Biochemist: The starting design is this nanobody: QLQLVESGGGLVQAGGSMRLSCAASRNISNYPVGWHRQAPGKQRELVAKISRRNTMYADSVKGRFTISRDNTKNTVYLQMNSLKVEDTAVYYCAATIAASLERYWGQGTQVTVSS
Its target is a bacterial integron cassette protein containing an Hfx-Cass5 domain: MRLTANIKQPDSEVKRLMIYDSEDGVYLFGYDKETDSNAIWDSWFEKVEYAIVASLEYGIDQTDWKEIPDPLENCQHDWIAPVRVKGREIGKPEWGKLEKLVNGKWIDL

A model of the two together, with the target as the first chain:
């Protein structure tokens, strides 16, 4: 399960947050852009409730969170759209090279 | 690539103290880092985890172990006090890349607690 929220404070350096409740615990991602992008930092929590409490300092309350789909297999968890490291799906990742799924095709970013 | 090297293990009497270090080859201040341990014949278990704003401890070590980091040295520490024979294990540090859930492990350091 993933939740995303935009930061309401116009002069905040952090523009949005994402919570990812994963098999490995709960990650809170921070972003410096409102558009879909990689996170610039993350934190780990044992439970979703703790990540929500940590988000309060950014002016985010419980009604600000919107649920989005879980990441597709082999895709980056911190991107909303399907984005993956090139070659990860065949076990030969080319680190630093990303591709995005557009109209059924993987396009280099 | 991220490399992790544990140090500080050895032999200690029950009730004693020991500090483990996990040195990273690059800056890991923004990544979750955990200490895990594996005793003979048992599964590897998470002992403590530190993230940007939070720490977590297994119930078996709460109040006795403290995880911390020094970002100027790219190093995460595990301070172990009031050691018990049951704490005998190989201790591993791991850094997690949250975007992919990939983990990088050290090779481990042995901690042996004698009665």
């Amino acid at each position: 399960m993933r939740l995303t929220a935009n930061i309401k404070q116009p002069d905040s350096e952090v523009k949005r947050l994402m919570i990812y409740d994963s098999e490995d615990g709960v990650y809170l991602f921070g972003y410096d852009k409102e558009t879909d992008s990689n996170a610039i930092w993350d934190s780990w929590f044992e439970k979703v409730e703790y990540a929500i409490v940590a988000s309060l300092e950014y002016g985010i309350d419980q009604t600000d969170w919107k649920e989005i789909p879980d990441p597709l297999e082999n895709c980056q968890h911190d991107w909303i759209a399907p984005v993956r490291v090139k070659g990860r799906e065949i076990g030969k990742p080319e680190w630093g090279k990303l591709e995005k799924l557009v109209n059924g095709k993987w396009i280099d970013l | 690539q991220l490399q992790l090297v544990e140090s500080g293990g050895g032999l200690v009497q029950a009730g004693g103290s020991m500090r483990l270090s996990c040195a990273a080859s690059r800056n890991i201040s923004n990544y979750p880092v955990g200490w895990h341990r594996q005793a003979p014949g048992k599964q590897r278990e998470l002992v403590a985890k530190i993230s940007r704003r939070n720490t977590m401890y297994a119930d078996s070590v709460k109040g006795r172990f403290t995880i911390s980091r020094d970002n100027t040295k790219n190093t995460v520490y595990l301070q172990m006090n009031s050691l018990k024979v049951e704490d005998t294990a190989v201790y591993y540090c791991a850094a997690t890349i949250a975007a992919s859930l990939e983990r990088y492990w050290g090779q481990g350091t042995q901690v042996t607690v004698s009665s």
How does the nanobody sit?

Structural biologist: CDR2 lies against the target strand from W41 to F45. CDR3 covers target Y27 and F29 and reaches the target loops bearing D24, H77, R88 and W95, while CDR1 contributes P32. Numbering is sequential along each chain, not by an antibody scheme. All structures and outcomes here are predictions, with no binding measured.

Biochemist: Call the best design so far the template. What does N30Y in CDR1 do?

Structural biologist: It is predicted to destabilize the complex. N30 only grazes target I40, W41 and D42. The tyrosine variant cannot be placed reliably, so the cause is unclear.

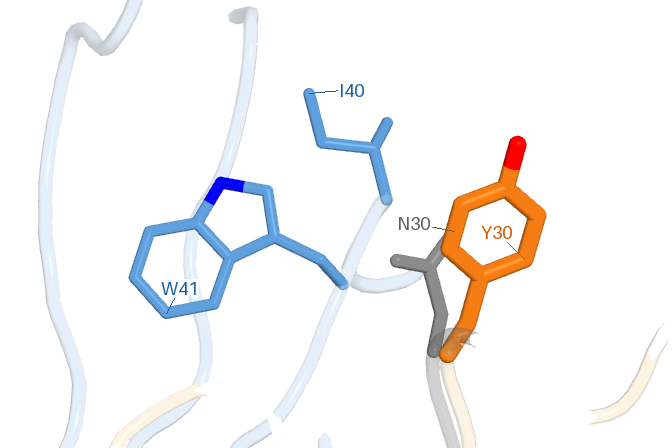
N30Y laid onto the template's pose near target I40 and W41, with the old side chain gray, the new one orange and target residues blue. Throughout, dashed lines are the polar contacts of just the one model drawn; the description keeps to bonds found in a majority of the models.

Biochemist: And M56Y+A98P, in CDR2 and CDR3?

Structural biologist: Predicted affinity rises sharply, and this becomes the template. Y56 keeps methionine's contact with target W44, and adds packing and a hydrogen bond with target E46. P98 still rests on target Y27 and F29 but leaves D42, which gains hydrogen bonds from binder S51 and R52. Binder R53 loses its salt bridge to target E57. This variant cannot separate the two swaps.

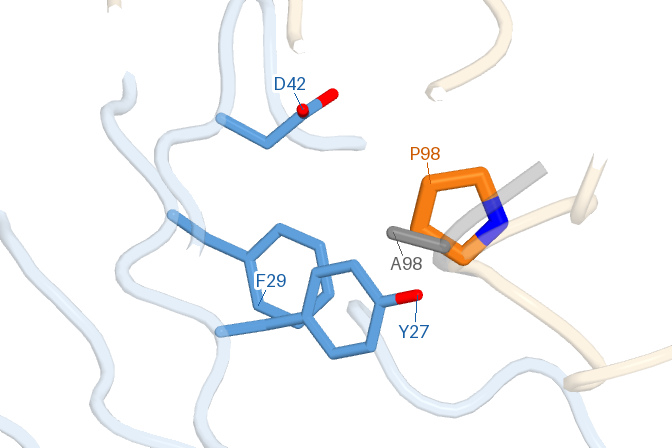
A98P beside target Y27, F29 and D42.

Biochemist: What about L101Y in CDR3?

Structural biologist: It is inferior by the score. Leucine lies against target S22, E23, D24 and H77; tyrosine trades E23 and D24 for Y20. The ring may fit this edge less well, even though binder T96 gains a hydrogen bond to target D24.

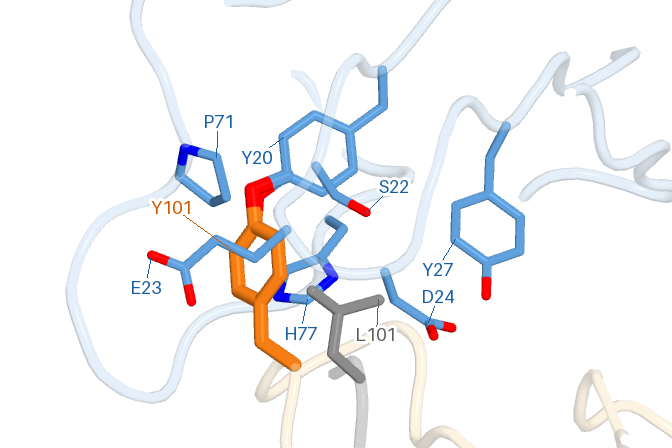
L101Y among target Y20, S22, E23, D24 and H77.

Biochemist: How does N54D in CDR2 fare?

Structural biologist: Predicted affinity falls steeply. Asparagine hydrogen-bonds to the backbone of target W44, whereas aspartate bonds to target S43, and binder R52 loses part of its hold on target D42. Aspartate lacks the amide's hydrogen-bond donor, and its charge probably suits this acidic surface poorly.

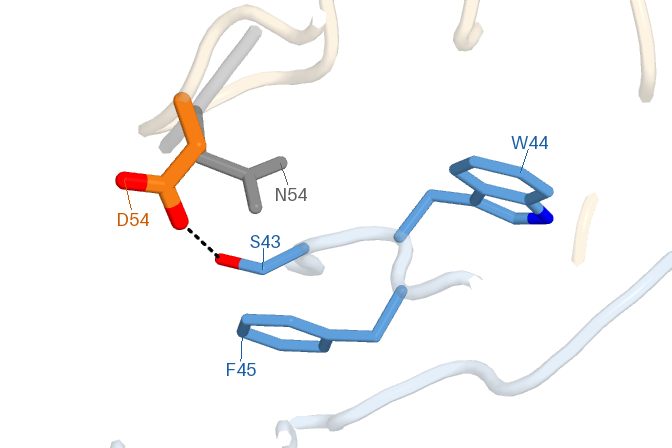
N54D beside target S43, W44 and F45.

Biochemist: What comes of R52F+R103K?

Structural biologist: The pair is predicted to stabilize the complex and is carried forward. In CDR2, F52 gives up arginine's salt bridge to target D42 and hydrogen bond to target I40, but keeps the packing on W41 and D42 and the backbone pairing with D42. In CDR3, K103 preserves the salt bridge to target D24. These contacts do not explain the gain or show which swap supplies it.

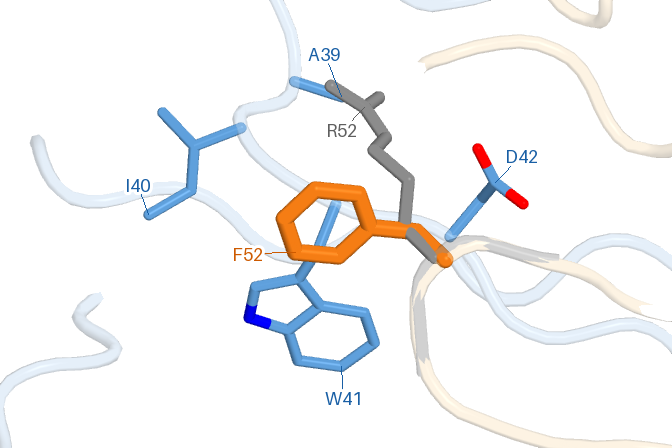
R52F near target I40, W41 and D42.

Biochemist: And R53L+S100T?

Structural biologist: Predicted affinity is essentially unchanged, so the template stays. In CDR2, L53 still touches target W41 but exchanges arginine's hydrogen bonds with target D42 and Y58 for one from its backbone to S43. In CDR3, T100 leans on target R88, which serine only brushes. Gains and losses may cancel.

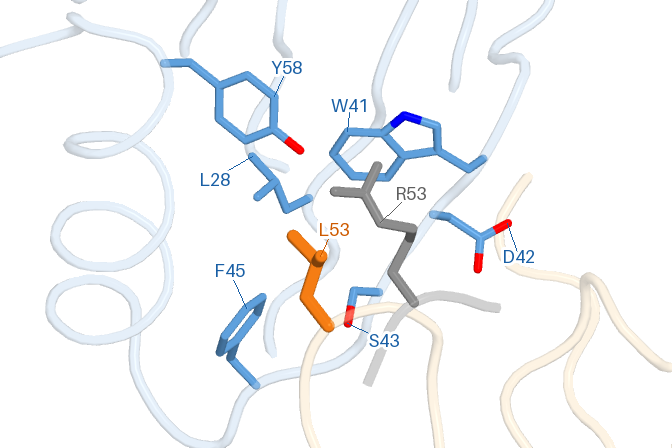
R53L among target W41, D42, S43 and Y58.

Biochemist: What happens with L101S?

Structural biologist: It is predicted to destabilize the complex greatly. In this template leucine contacts target Y20, S22, E23, Y27 and H77, while serine hardly reaches H77 and R88. The hydrogen bond from binder Y56 to target E46 also goes, as does the salt bridge from binder E102 to target R88, so the damage may extend beyond this position.

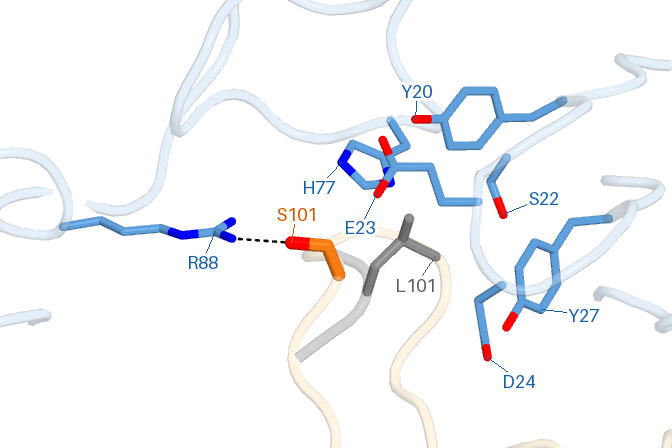
L101S with target Y20, S22, E23, Y27, H77 and R88.

Biochemist: And P32K in CDR1?

Structural biologist: That variant is far inferior by the score. Proline sits lightly against target Y27 and D42, and with lysine no dependable arrangement emerges. Perhaps the long side chain lacks room, or the loop needs proline's rigidity.

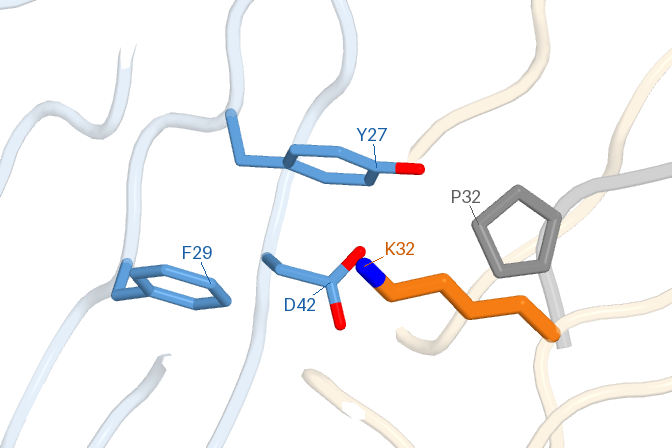
P32K near target Y27, F29 and D42.

Biochemist: What does P98A, restoring the starting residue, do?

Structural biologist: Predicted affinity rises, and alanine joins the template. It keeps proline's contacts with target Y27 and F29 and adds D42, while binder S51 regains a hydrogen bond to the backbone of target W44. This suggests that M56Y drove the earlier paired gain, although the background has changed since.

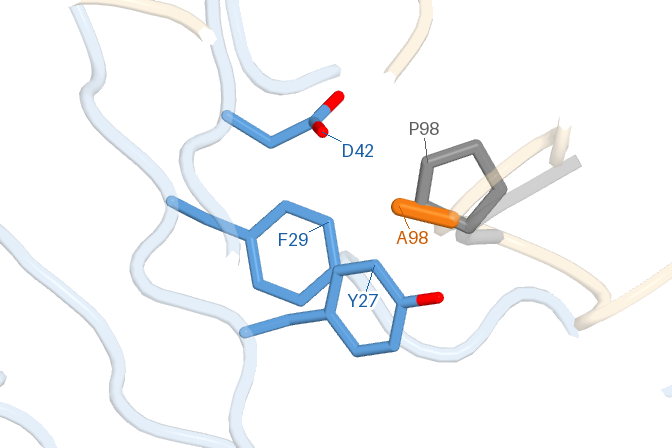
P98A against target Y27, F29 and D42.

Biochemist: How about L101G?

Structural biologist: It is superior by the score and becomes the template. Leucine's packing on target S22, E23, D24, Y27 and H77 dwindles to a faint touch on H77. Meanwhile, the backbone of binder A98 gains a hydrogen bond to target H77, and binder R53 gains one to target Y58. Small size alone cannot be the reason, given serine's result on the previous template. Glycine may allow a backbone shape that seats CDR3 better.

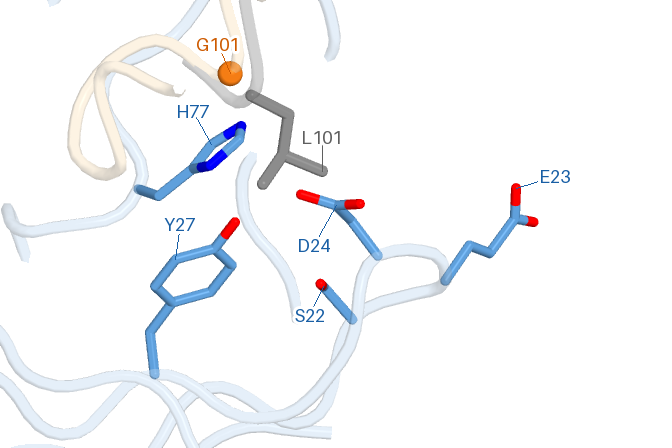
L101G beside target S22, E23, D24, Y27 and H77.

Biochemist: What about F52N in CDR2?

Structural biologist: The variant is about level by the score, and F52 stays. Asparagine loses the ring's contact with target W41, adds a hydrogen bond to the backbone of target D42, and keeps its own backbone's bond to target S43. The backbone may matter more here than the side chain.

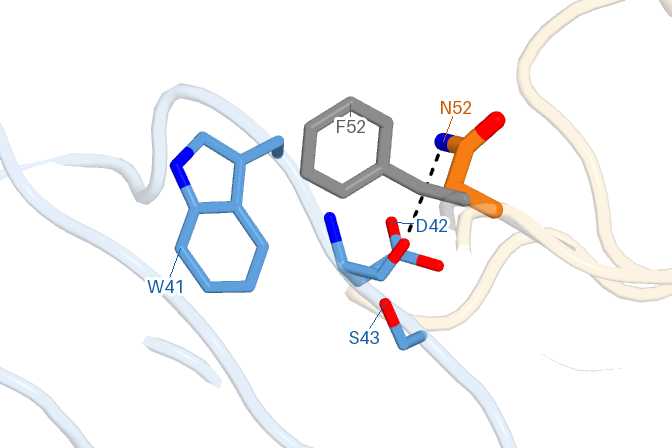
F52N along target W41, D42 and S43.

Biochemist: And A99L+S100Q in CDR3?

Structural biologist: Predicted affinity falls a long way. In the template, A99 pairs backbone to backbone with target H77 and rests on D78, while the backbone of S100 bonds to target R88. The variant's placement is uncertain. Larger side chains could obstruct that close approach, but either swap might be responsible.

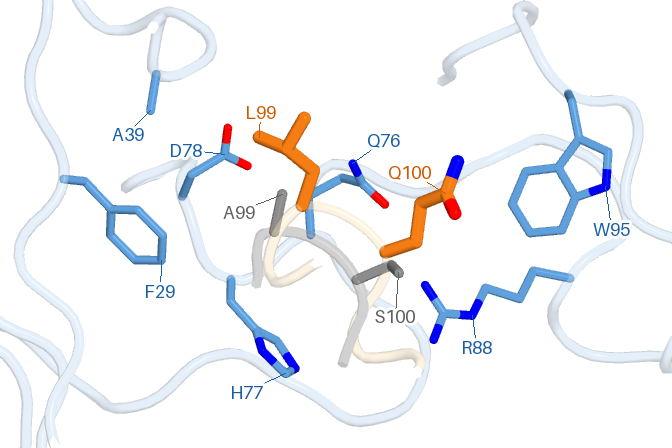
A99L+S100Q near target H77, D78, R88 and W95.

Biochemist: What is the effect of K49F+A98Y?

Structural biologist: Together they are predicted to destabilize the complex severely. K49 in CDR2 normally lies against target W44, and A98 nestles among target Y27, F29 and D42. The variant has no trustworthy pose. Crowding at 98 is plausible, though it cannot be separated from the change at 49.

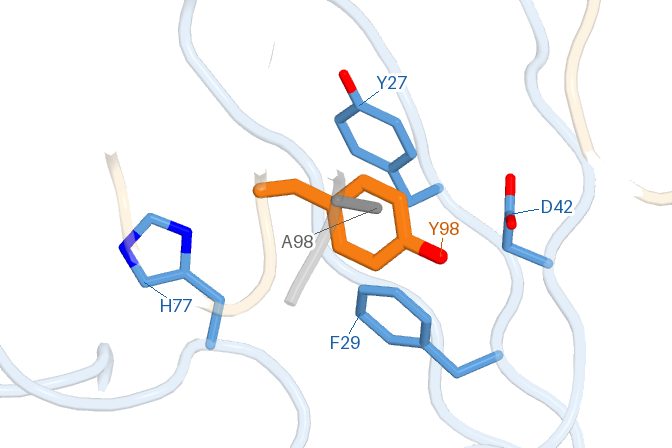
A98Y among target Y27, F29, D42 and H77.

Biochemist: And K49I+E102Y?

Structural biologist: This pair is inferior by the score. I49 still touches target W44, and Y102 in CDR3 touches target W95 just as glutamate does, so the contacts offer no explanation. Both swaps remove a charge, which might matter at longer range.

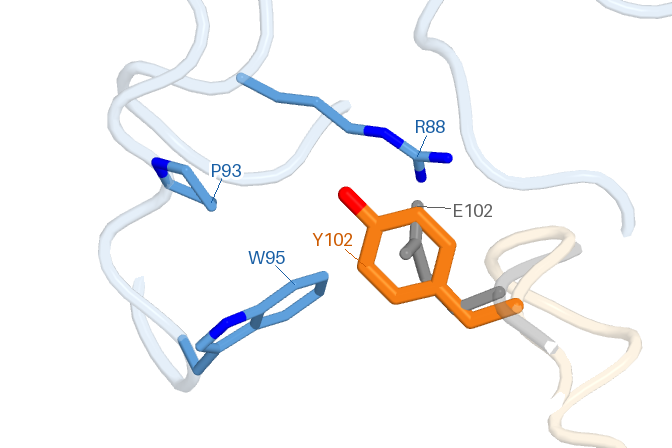
E102Y beside target R88, P93 and W95.

Biochemist: How does T96Y in CDR3 compare?

Structural biologist: Predicted affinity falls. Threonine skims target D24 and Y27, and tyrosine skims only Y27. Binder R53 loses its hydrogen bond to target Y58, and binder A98 its contact with target D42. The added bulk seems to disturb the fit without supplying useful packing.

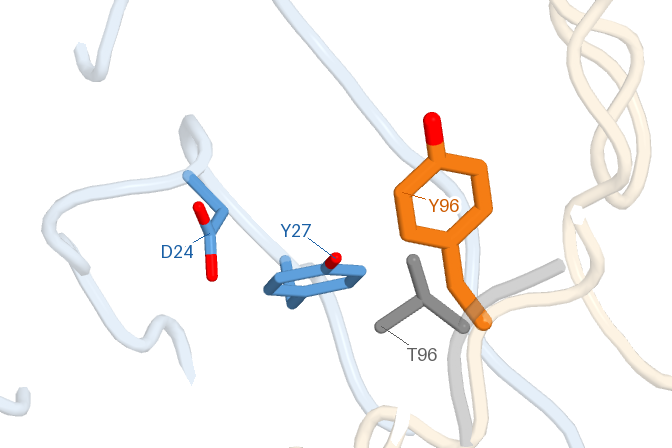
T96Y near target D24 and Y27.

Biochemist: What about A98M?

Structural biologist: It is predicted to destabilize the complex. Methionine retains alanine's contacts with target Y27 and F29 and the backbone bond to H77, but reaches Y20 in place of D42. Proline also lacks the D42 contact, so alanine may be the best fit among the residues tried here.

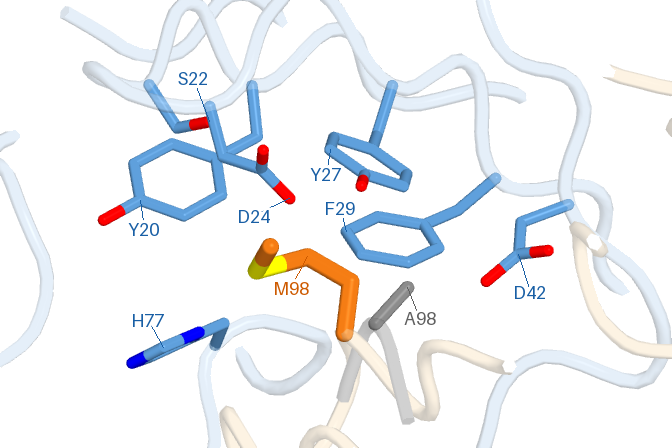
A98M among target Y20, Y27, F29, D42 and H77.

Biochemist: And F52R+R53Y in CDR2?

Structural biologist: Predicted affinity holds roughly steady, and the template is retained. R52 keeps phenylalanine's contact with target W41 and backbone bond to S43. Y53 loses arginine's salt bridge to target E57 but still bonds to target Y58, adding packing on W41 and S43 and a backbone bond to S43. This stretch appears to accept several chemistries.

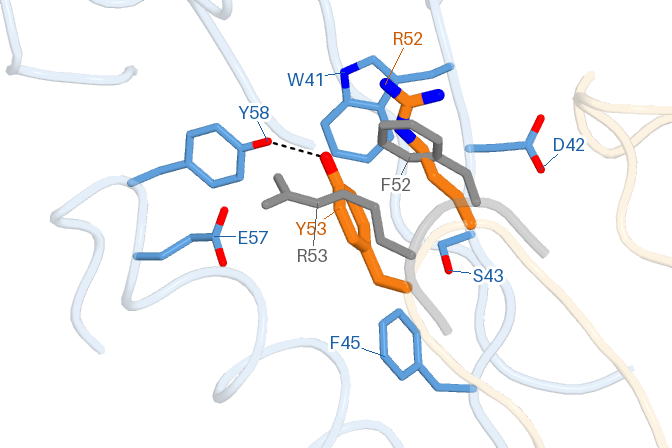
F52R+R53Y with target W41, S43, E57 and Y58.

Biochemist: Which design ranks highest overall?

Structural biologist: The one carrying R52F+M56Y+L101G+R103K, which is far superior to the start by the score and has a confidently predicted interface. Its sequence is: QLQLVESGGGLVQAGGSMRLSCAASRNISNYPVGWHRQAPGKQRELVAKISFRNTYYADSVKGRFTISRDNTKNTVYLQMNSLKVEDTAVYYCAATIAASGEKYWGQGTQVTVSS

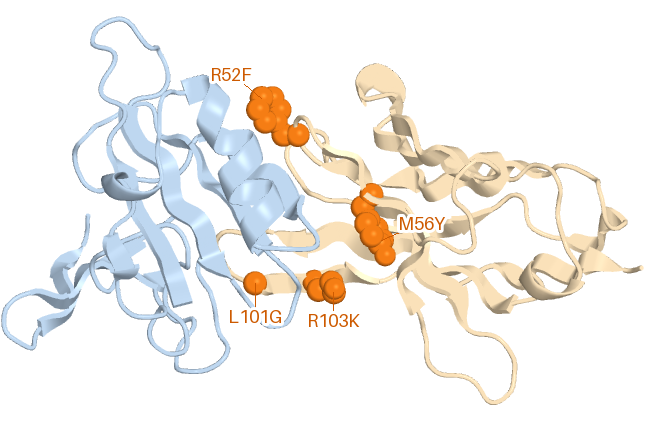
The whole final complex, with the target pale blue, the binder pale orange and side chains that differ from the start as orange spheres.

Biochemist: So what does this target want from a binder?

Structural biologist: The predictions favor a CDR2 that follows the target's W41 to F45 strand. Binder K49, S51 and an aromatic Y56 gather around target W44, helped by P32 and framework L46, and a neutral amide at binder 54 bonds to the target backbone. Binder positions 52 and 53 are more permissive.

In CDR3, they favor alanine at 98 against target Y27 and F29, small residues at 99 and 100 whose backbones reach target H77 and R88, and glycine at 101. Binder E102 rests on target W95, and a positive side chain at 103 pairs with target D24.

They disfavor aspartate at binder 54, lysine at 32, proline or methionine at 98, serine at 101, and tyrosine at 30, 96 or 101. Enlarging 99 and 100, or removing the charges at 49 and 102, also looks unfavorable, though that evidence comes only from paired swaps.